Designing a nanobody against a CARD domain-containing protein

Our target is a CARD domain-containing protein from a bilaterian animal, and the sequence may cover just one domain of it. The site we will look at spans several helices and a short strand near the end of the chain, with adjoining loops.

Target sequence: MDEKHKELLELHRSKFVRAIDVDRIYSILKSADVLSDDDISTINSQTSKTAKVEKLLDILPSKGMLAFQNLCHALETTYPHLLTLMFLGGNHKNATVATLTI

Starting nanobody sequence: QVQLVESGGGLVRTGGSLRLSCAASGSSSSIFLTKWYRQAPGLQREWIATIFSPILKLYASSVEGRFTGSRENEETVYLYLNNLEPEDTAVYYCEVLIFPHLEDYWGQGTQVTVSS

Predicted structure:
Amino acid sequence: MDEKHKELLELHRSKFVRAIDVDRIYSILKSADVLSDDDISTINSQTSKTAKVEKLLDILPSKGMLAFQNLCHALETTYPHLLTLMFLGGNHKNATVATLTI
Amino acid sequence: QVQLVESGGGLVRTGGSLRLSCAASGSSSSIFLTKWYRQAPGLQREWIATIFSPILKLYASSVEGRFTGSRENEETVYLYLNNLEPEDTAVYYCEVLIFPHLEDYWGQGTQVTVSS
Repeated sequence: MDEKHKELLELHRSKFVRAIDVDRIYSILKSADVLSDDDISTINSQTSKTAKVEKLLDILPSKGMLAFQNLCHALETTYPHLLTLMFLGGNHKNATVATLTI
Repeated sequence: QVQLVESGGGLVRTGGSLRLSCAASGSSSSIFLTKWYRQAPGLQREWIATIFSPILKLYASSVEGRFTGSRENEETVYLYLNNLEPEDTAVYYCEVLIFPHLEDYWGQGTQVTVSS
């Protein structure tokens, strides 16, 4: 994983830990070959929802150059506000409108 | 090397419509997100839209409901400008972030002029 992407994940780690349910994103990350069945088993062995997200975030940096791109794809449909936080930050606080189109 | 080509600007009457395009050429890169800005003469550049995906789009209140961003494919994005007013007269810019390194690229700008 690119060092800039690792830094961006670390900057927002607490927000991810509080918001993400790993079960909502497993299928996307597995279909993209970011997570193996063994990885999912390791994450699921954690005792709490937040501990599962912590373990996911510990594993992801080792999953190659496309791990961050595929995480972003998974968040698009599940936790779009986390993408907004990562890439717009506080500079757009007063002008945000989300529009859903399928 | 990625290069951006902006097009679709021009002169239009009040109430008219335009379609701006921003096309990346070069390596087999995937656009992660597109930001649109505009700059009227003597004013600061204004953010107007961010397009993450077909289902996640953000607009400035000044253009919400009139402007619509979309992505044609991994290399080409559009901004549809509807119900244009003289106050929309500006140079319009696209900025794209491209995977995997989130490299930032800017277009040269396209002039939009709305006559009364």

Everything we say about structures and binding comes from computational prediction, with nothing measured. Residues are numbered sequentially along each chain, without an antibody numbering scheme. A script picks the mutations, and we compare each variant with the parent sequence, meaning the best design so far.

1. We begin with F32T in CDR1 and I55L in CDR2. The starting nanobody has no reliable placement on the target, so we cannot say what its Phe32 and Ile55 touch. The predicted outcome for engagement of the target is a loss. The variant's placement is also uncertain, leaving no contacts to explain the result.

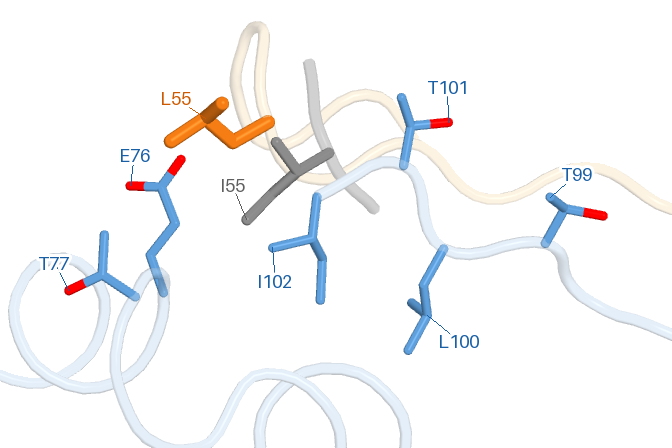
Binder mutation I55L, with the old side chain gray, the new one orange, and target residues including Glu76, Thr77 and Leu100 blue. Throughout, dashed lines are the polar contacts of just the one model drawn; the description keeps to bonds found in a majority of the models.

2. Next is F99W in CDR3, where the binder's Phe99 likewise has no known partners. Checked in silico, it looks like a large upgrade, and this becomes the parent sequence. The nanobody now settles into a credible position, with Trp99 against target His5, Phe68 and Gln69. The larger indole ring probably fills this patch well enough to anchor the loop.

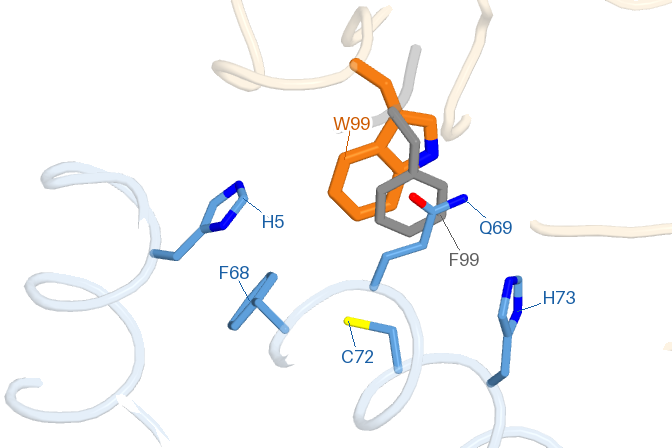
Binder mutation F99W with target His5, Phe68, Gln69, Cys72 and His73.

3. Now we take F32L together with P100A. The binder's Phe32 rests on target Cys72 and Phe87, while its Pro100, in CDR3, makes a backbone hydrogen bond to target His5. Judged against the parent sequence, the modelled hold is firmer, and both mutations carry forward. Leu32 keeps the Phe87 contact, and Ala100 grazes target Asp2. The binder's Trp99 takes over the bond to His5 and reaches Cys72, although its Lys35, Leu58 and Leu102 each give up a contact. Better seating of the tryptophan may be the gain, but we cannot credit either mutation alone.

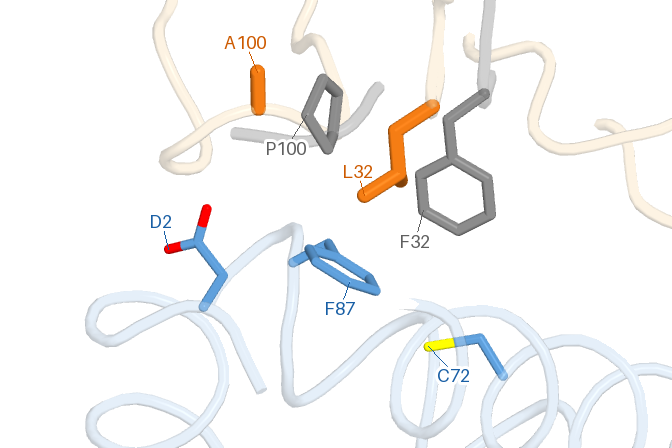
Binder mutations F32L and P100A with target Asp2, Cys72 and Phe87.

4. L102T changes a CDR3 leucine that lies against target Lys4, His5 and Leu8. With this mutation, predicted affinity falls sharply. Thr102 finds no lasting partner, and the binder's neighbouring His101 lets go of target Asp2. A new contact between binder Leu58 and target Thr84 does not compensate. Threonine is probably too short and polar to cover this stretch of helix.

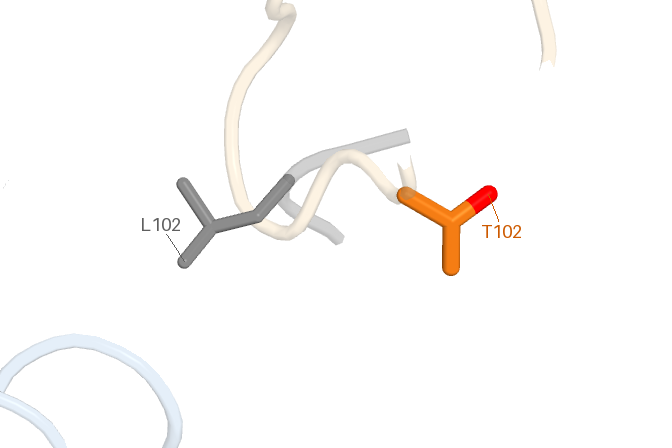
Binder mutation L102T, with the old binder laid onto the new pose and no target residue near enough to draw.

5. Consider F52Y with L102R. In CDR2, Phe52 sits among target Leu83, Thr84, Phe87 and Leu88, while the binder's Leu102 covers target Lys4, His5 and Leu8. The computed outcome for engagement is a large loss. The nanobody can no longer be placed reliably. A hydroxyl in a greasy patch could be costly, as could a positive charge near target Lys4, but we cannot separate the two.

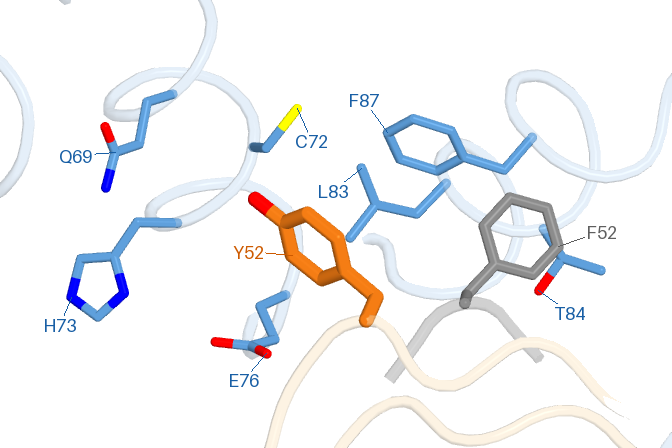
Binder mutation F52Y with target residues including Glu76, Leu83, Thr84 and Phe87.

6. Here we pair K57R with L102V. Lys57, in CDR2, bonds backbone to backbone with target Ala98, and the binder's Leu102 meets target Lys4, His5 and Leu8. In silico, this looks like a major downgrade. Arg57 has no stable contact, and Val102 touches target Leu8 and Phe87 but misses Lys4 and His5. The binder's Glu64, Leu97 and His101 also lose interactions. Valine's shorter reach may contribute, though the arginine could share the blame.

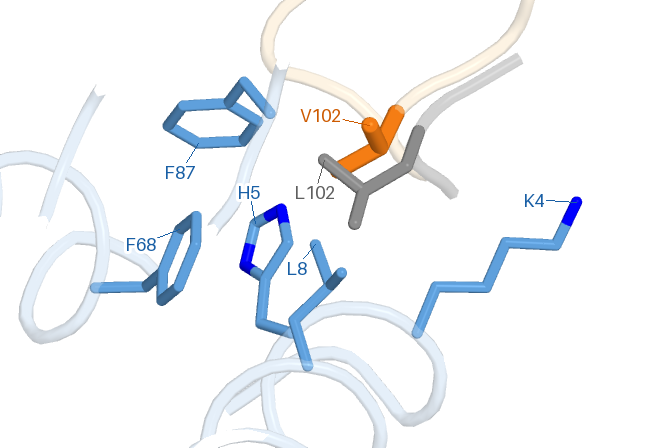
Binder mutation L102V with target Lys4, His5, Leu8, Phe68 and Phe87.

7. I55F replaces a CDR2 isoleucine that touches target Glu76 and Leu100. Against the parent sequence, the predicted hold is neither clearly firmer nor looser, so we keep isoleucine. Phe55 still meets Glu76 and trades Leu100 for target Thr77 and Ile102, apparently an even exchange.

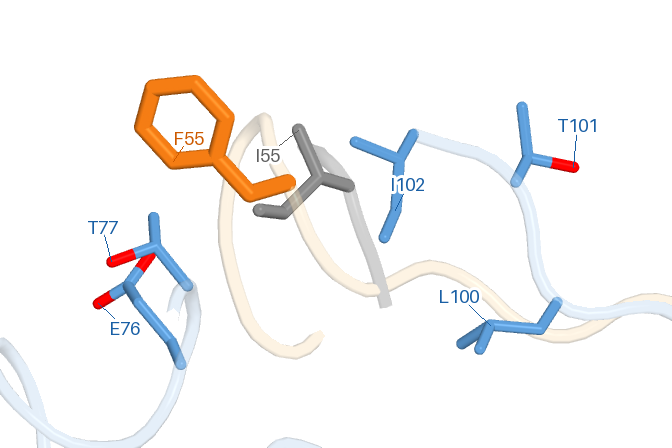
Binder mutation I55F with target Glu76, Thr77, Leu100, Thr101 and Ile102.

8. S53N alters a CDR2 serine that both hydrogen-bonds to target Glu76 and nestles against it. With this mutation, computed affinity falls. Asn53 keeps a hydrogen bond but loses the close packing, which suggests that serine's small size matters here.

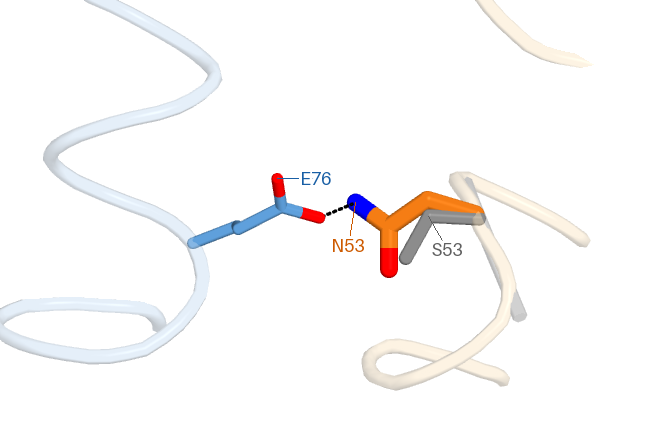
Binder mutation S53N with target Glu76.

9. L56Y and K57Y change two neighbours in CDR2. Leu56 leans on target Pro80 and Leu83, and Lys57 pairs with the backbone of target Ala98. The modelled outcome for engagement is a heavy loss. Tyr56 shifts to target Thr84, Leu88 and Val97, while Tyr57 only brushes target Leu100. The binder's Ser53 loses its bond to target Glu76, and its Leu97 leaves target Phe87. The added bulk may push the loop out of place.

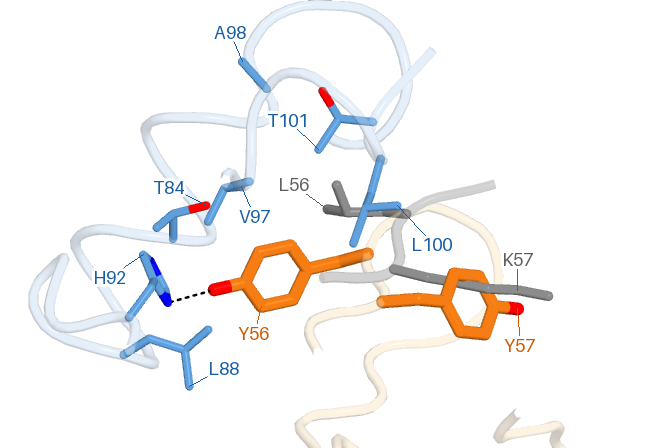
Binder mutations L56Y and K57Y with target residues including Thr84, Leu88, Val97, Ala98 and Leu100.

10. A100N takes us to CDR3, where Ala100 only skims target Asp2. Checked computationally, it looks like a wash, and alanine stays. Asn100 touches Asp2 just as lightly, so this side chain probably contributes little. The bond from binder Glu64 to target Thr96 disappears at no evident cost.

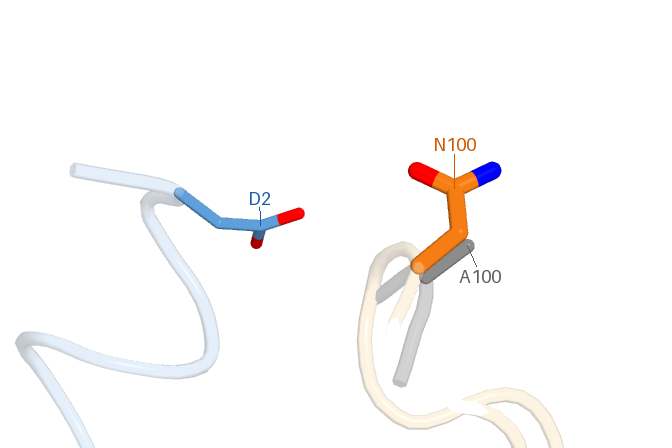
Binder mutation A100N with target Asp2.

11. L102I swaps the binder's leucine on target Lys4, His5 and Leu8 for its isomer. Compared with the parent sequence, the predicted hold is looser. Ile102 touches the same residues, yet the binder's Lys57 and Tyr59 lose their backbone bonds to target Ala98 and Thr96. Branching nearer the backbone may shift the whole nanobody, though the local contacts do not explain the loss.

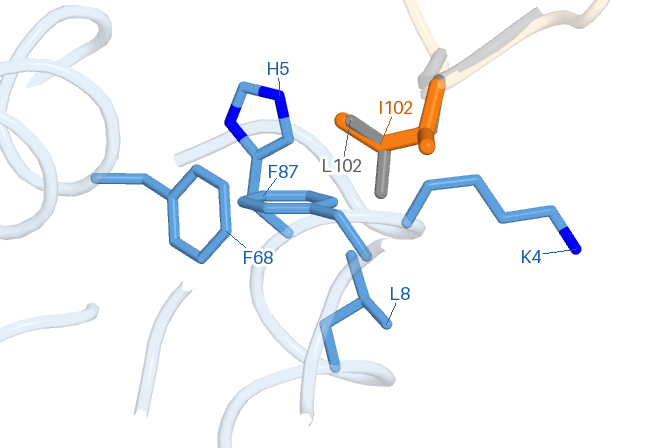
Binder mutation L102I with target Lys4, His5, Leu8, Phe68 and Phe87.

12. T50P and S53A both lie in CDR2, where Thr50 touches target Leu88 and Ser53 bonds to target Glu76. With this pair, modelled affinity drops. Pro50 retains the Leu88 contact, while Ala53, lacking a hydroxyl, only grazes target His73 and Glu76. The backbones of binder Ile55 and Leu56 bond to Glu76 instead, and binder Leu33 leaves target Phe87. The loop seems to rearrange, and either mutation could be responsible.

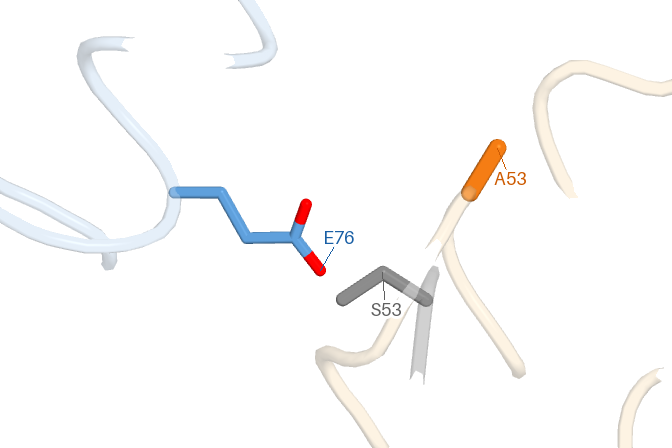
Binder mutation S53A with target Glu76.

13. Now we see K57Y alone, at the binder residue that pairs with the backbone of target Ala98. The predicted outcome for engagement is essentially no change, so lysine stays. Tyr57 lies against target Thr101 and makes a backbone bond to it, perhaps offsetting losses that include the bond from binder Ser53 to target Glu76. This points to L56Y, alone or in combination, as the trouble in variant 9.

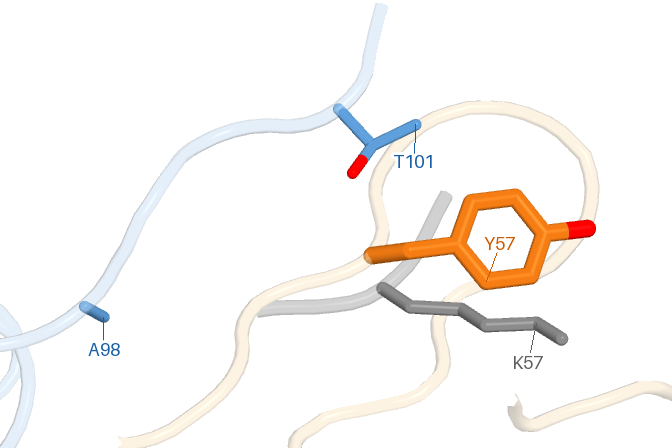
Binder mutation K57Y with target Ala98 and Thr101.

14. We turn to F52N with L102I. The binder's Phe52 occupies the patch around target Leu83, Phe87 and Leu88, and its Leu102 rests on target Lys4, His5 and Leu8. In silico, we get what looks like a severe downgrade. No dependable binding position remains. Since L102I alone does less harm, replacing the aromatic ring with a small polar amide probably accounts for the extra damage.

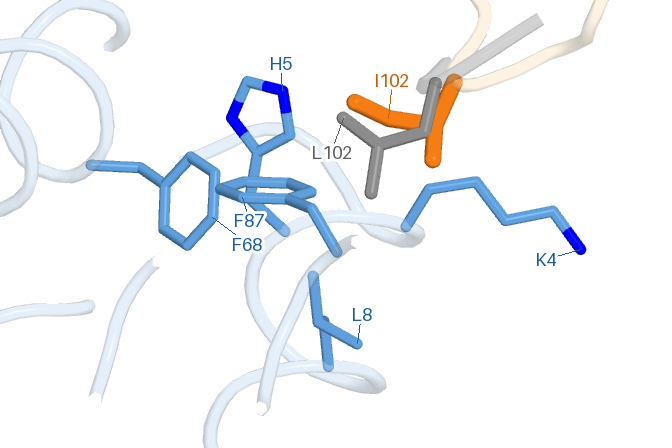
Binder mutation L102I, with the variant laid onto the earlier design's pose beside target Lys4, His5, Leu8, Phe68 and Phe87.

15. L33I changes a CDR1 leucine that touches target Phe87. Judged against the parent sequence, the computed hold is looser. Ile33 still meets Phe87, but the bonds from binder Lys57 and Glu64 to target Ala98 and Thr96 vanish, and binder Leu58 slides from target Val97 to Ala98. A small change in shape seems to carry through to the target's strand.

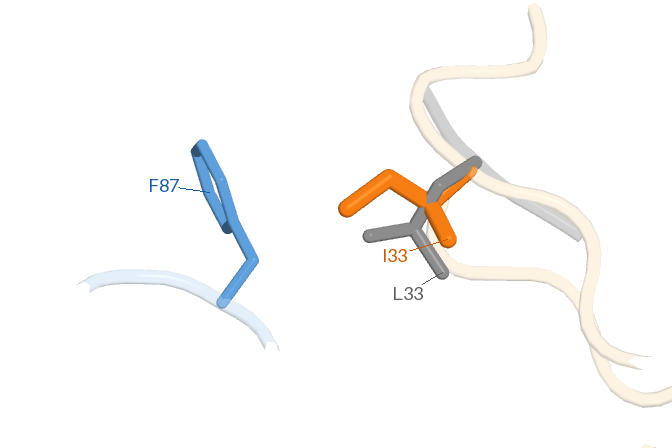
Binder mutation L33I with target Phe87.

16. T50P and L102P put prolines where the binder's Thr50 meets target Leu88 and its Leu102 meets target Lys4, His5 and Leu8. With these mutations, predicted affinity falls steeply. We have no trustworthy placement from which to read contacts. Proline restricts the backbone and removes its amide hydrogen, so either loop, or both, may be distorted.

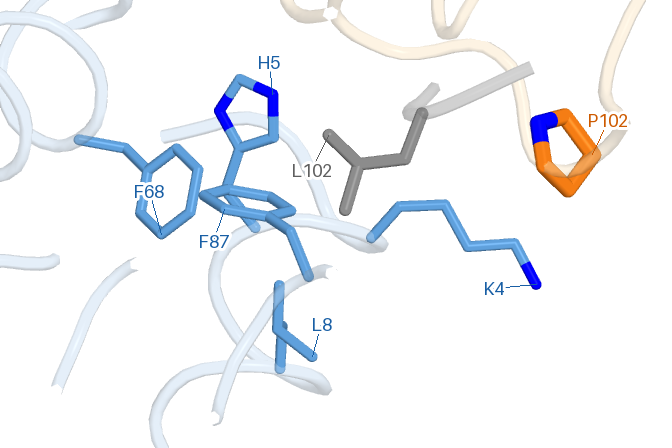
Binder mutation L102P, with the variant laid onto the earlier design's pose beside target Lys4, His5, Leu8, Phe68 and Phe87.

Our best design overall is variant 3, carrying F32L, F99W and P100A. It is predicted to bind far better than the starting nanobody, with moderate confidence in the modelled interface.

Final nanobody sequence: QVQLVESGGGLVRTGGSLRLSCAASGSSSSILLTKWYRQAPGLQREWIATIFSPILKLYASSVEGRFTGSRENEETVYLYLNNLEPEDTAVYYCEVLIWAHLEDYWGQGTQVTVSS

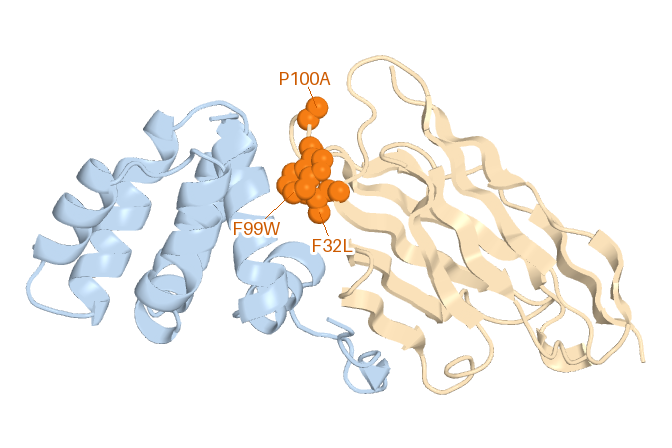
The whole final complex, with the target pale blue, the binder pale orange, and side chains that differ from the start as orange spheres.

So what does this target want? In CDR3, the predictions favor tryptophan at position 99, lying against target Phe68, Gln69 and Cys72 with its backbone bonded to His5. They also favor leucine at binder position 102, against target Lys4, His5 and Leu8, where even isoleucine falls short.

Around target Leu83, Phe87 and Leu88, the models prefer a hydrophobic cover, with the binder's Phe52 at its centre and leucines at 32, 33 and 56 nearby. The evidence for positions 32, 52 and 56 comes from paired mutations. A small serine at binder position 53 suits target Glu76, and the binder's Lys57 and Tyr59 pair with the backbone of target Ala98 and Thr96.

Binder positions 55, 57 and 100 each tolerate the single substitution tried, without gain. The predictions advise against shorter or polar residues at 102, isoleucine at 33 and asparagine at 53. Less directly, they also warn against polar groups at 52, extra bulk at 56, and prolines at 50 and 102.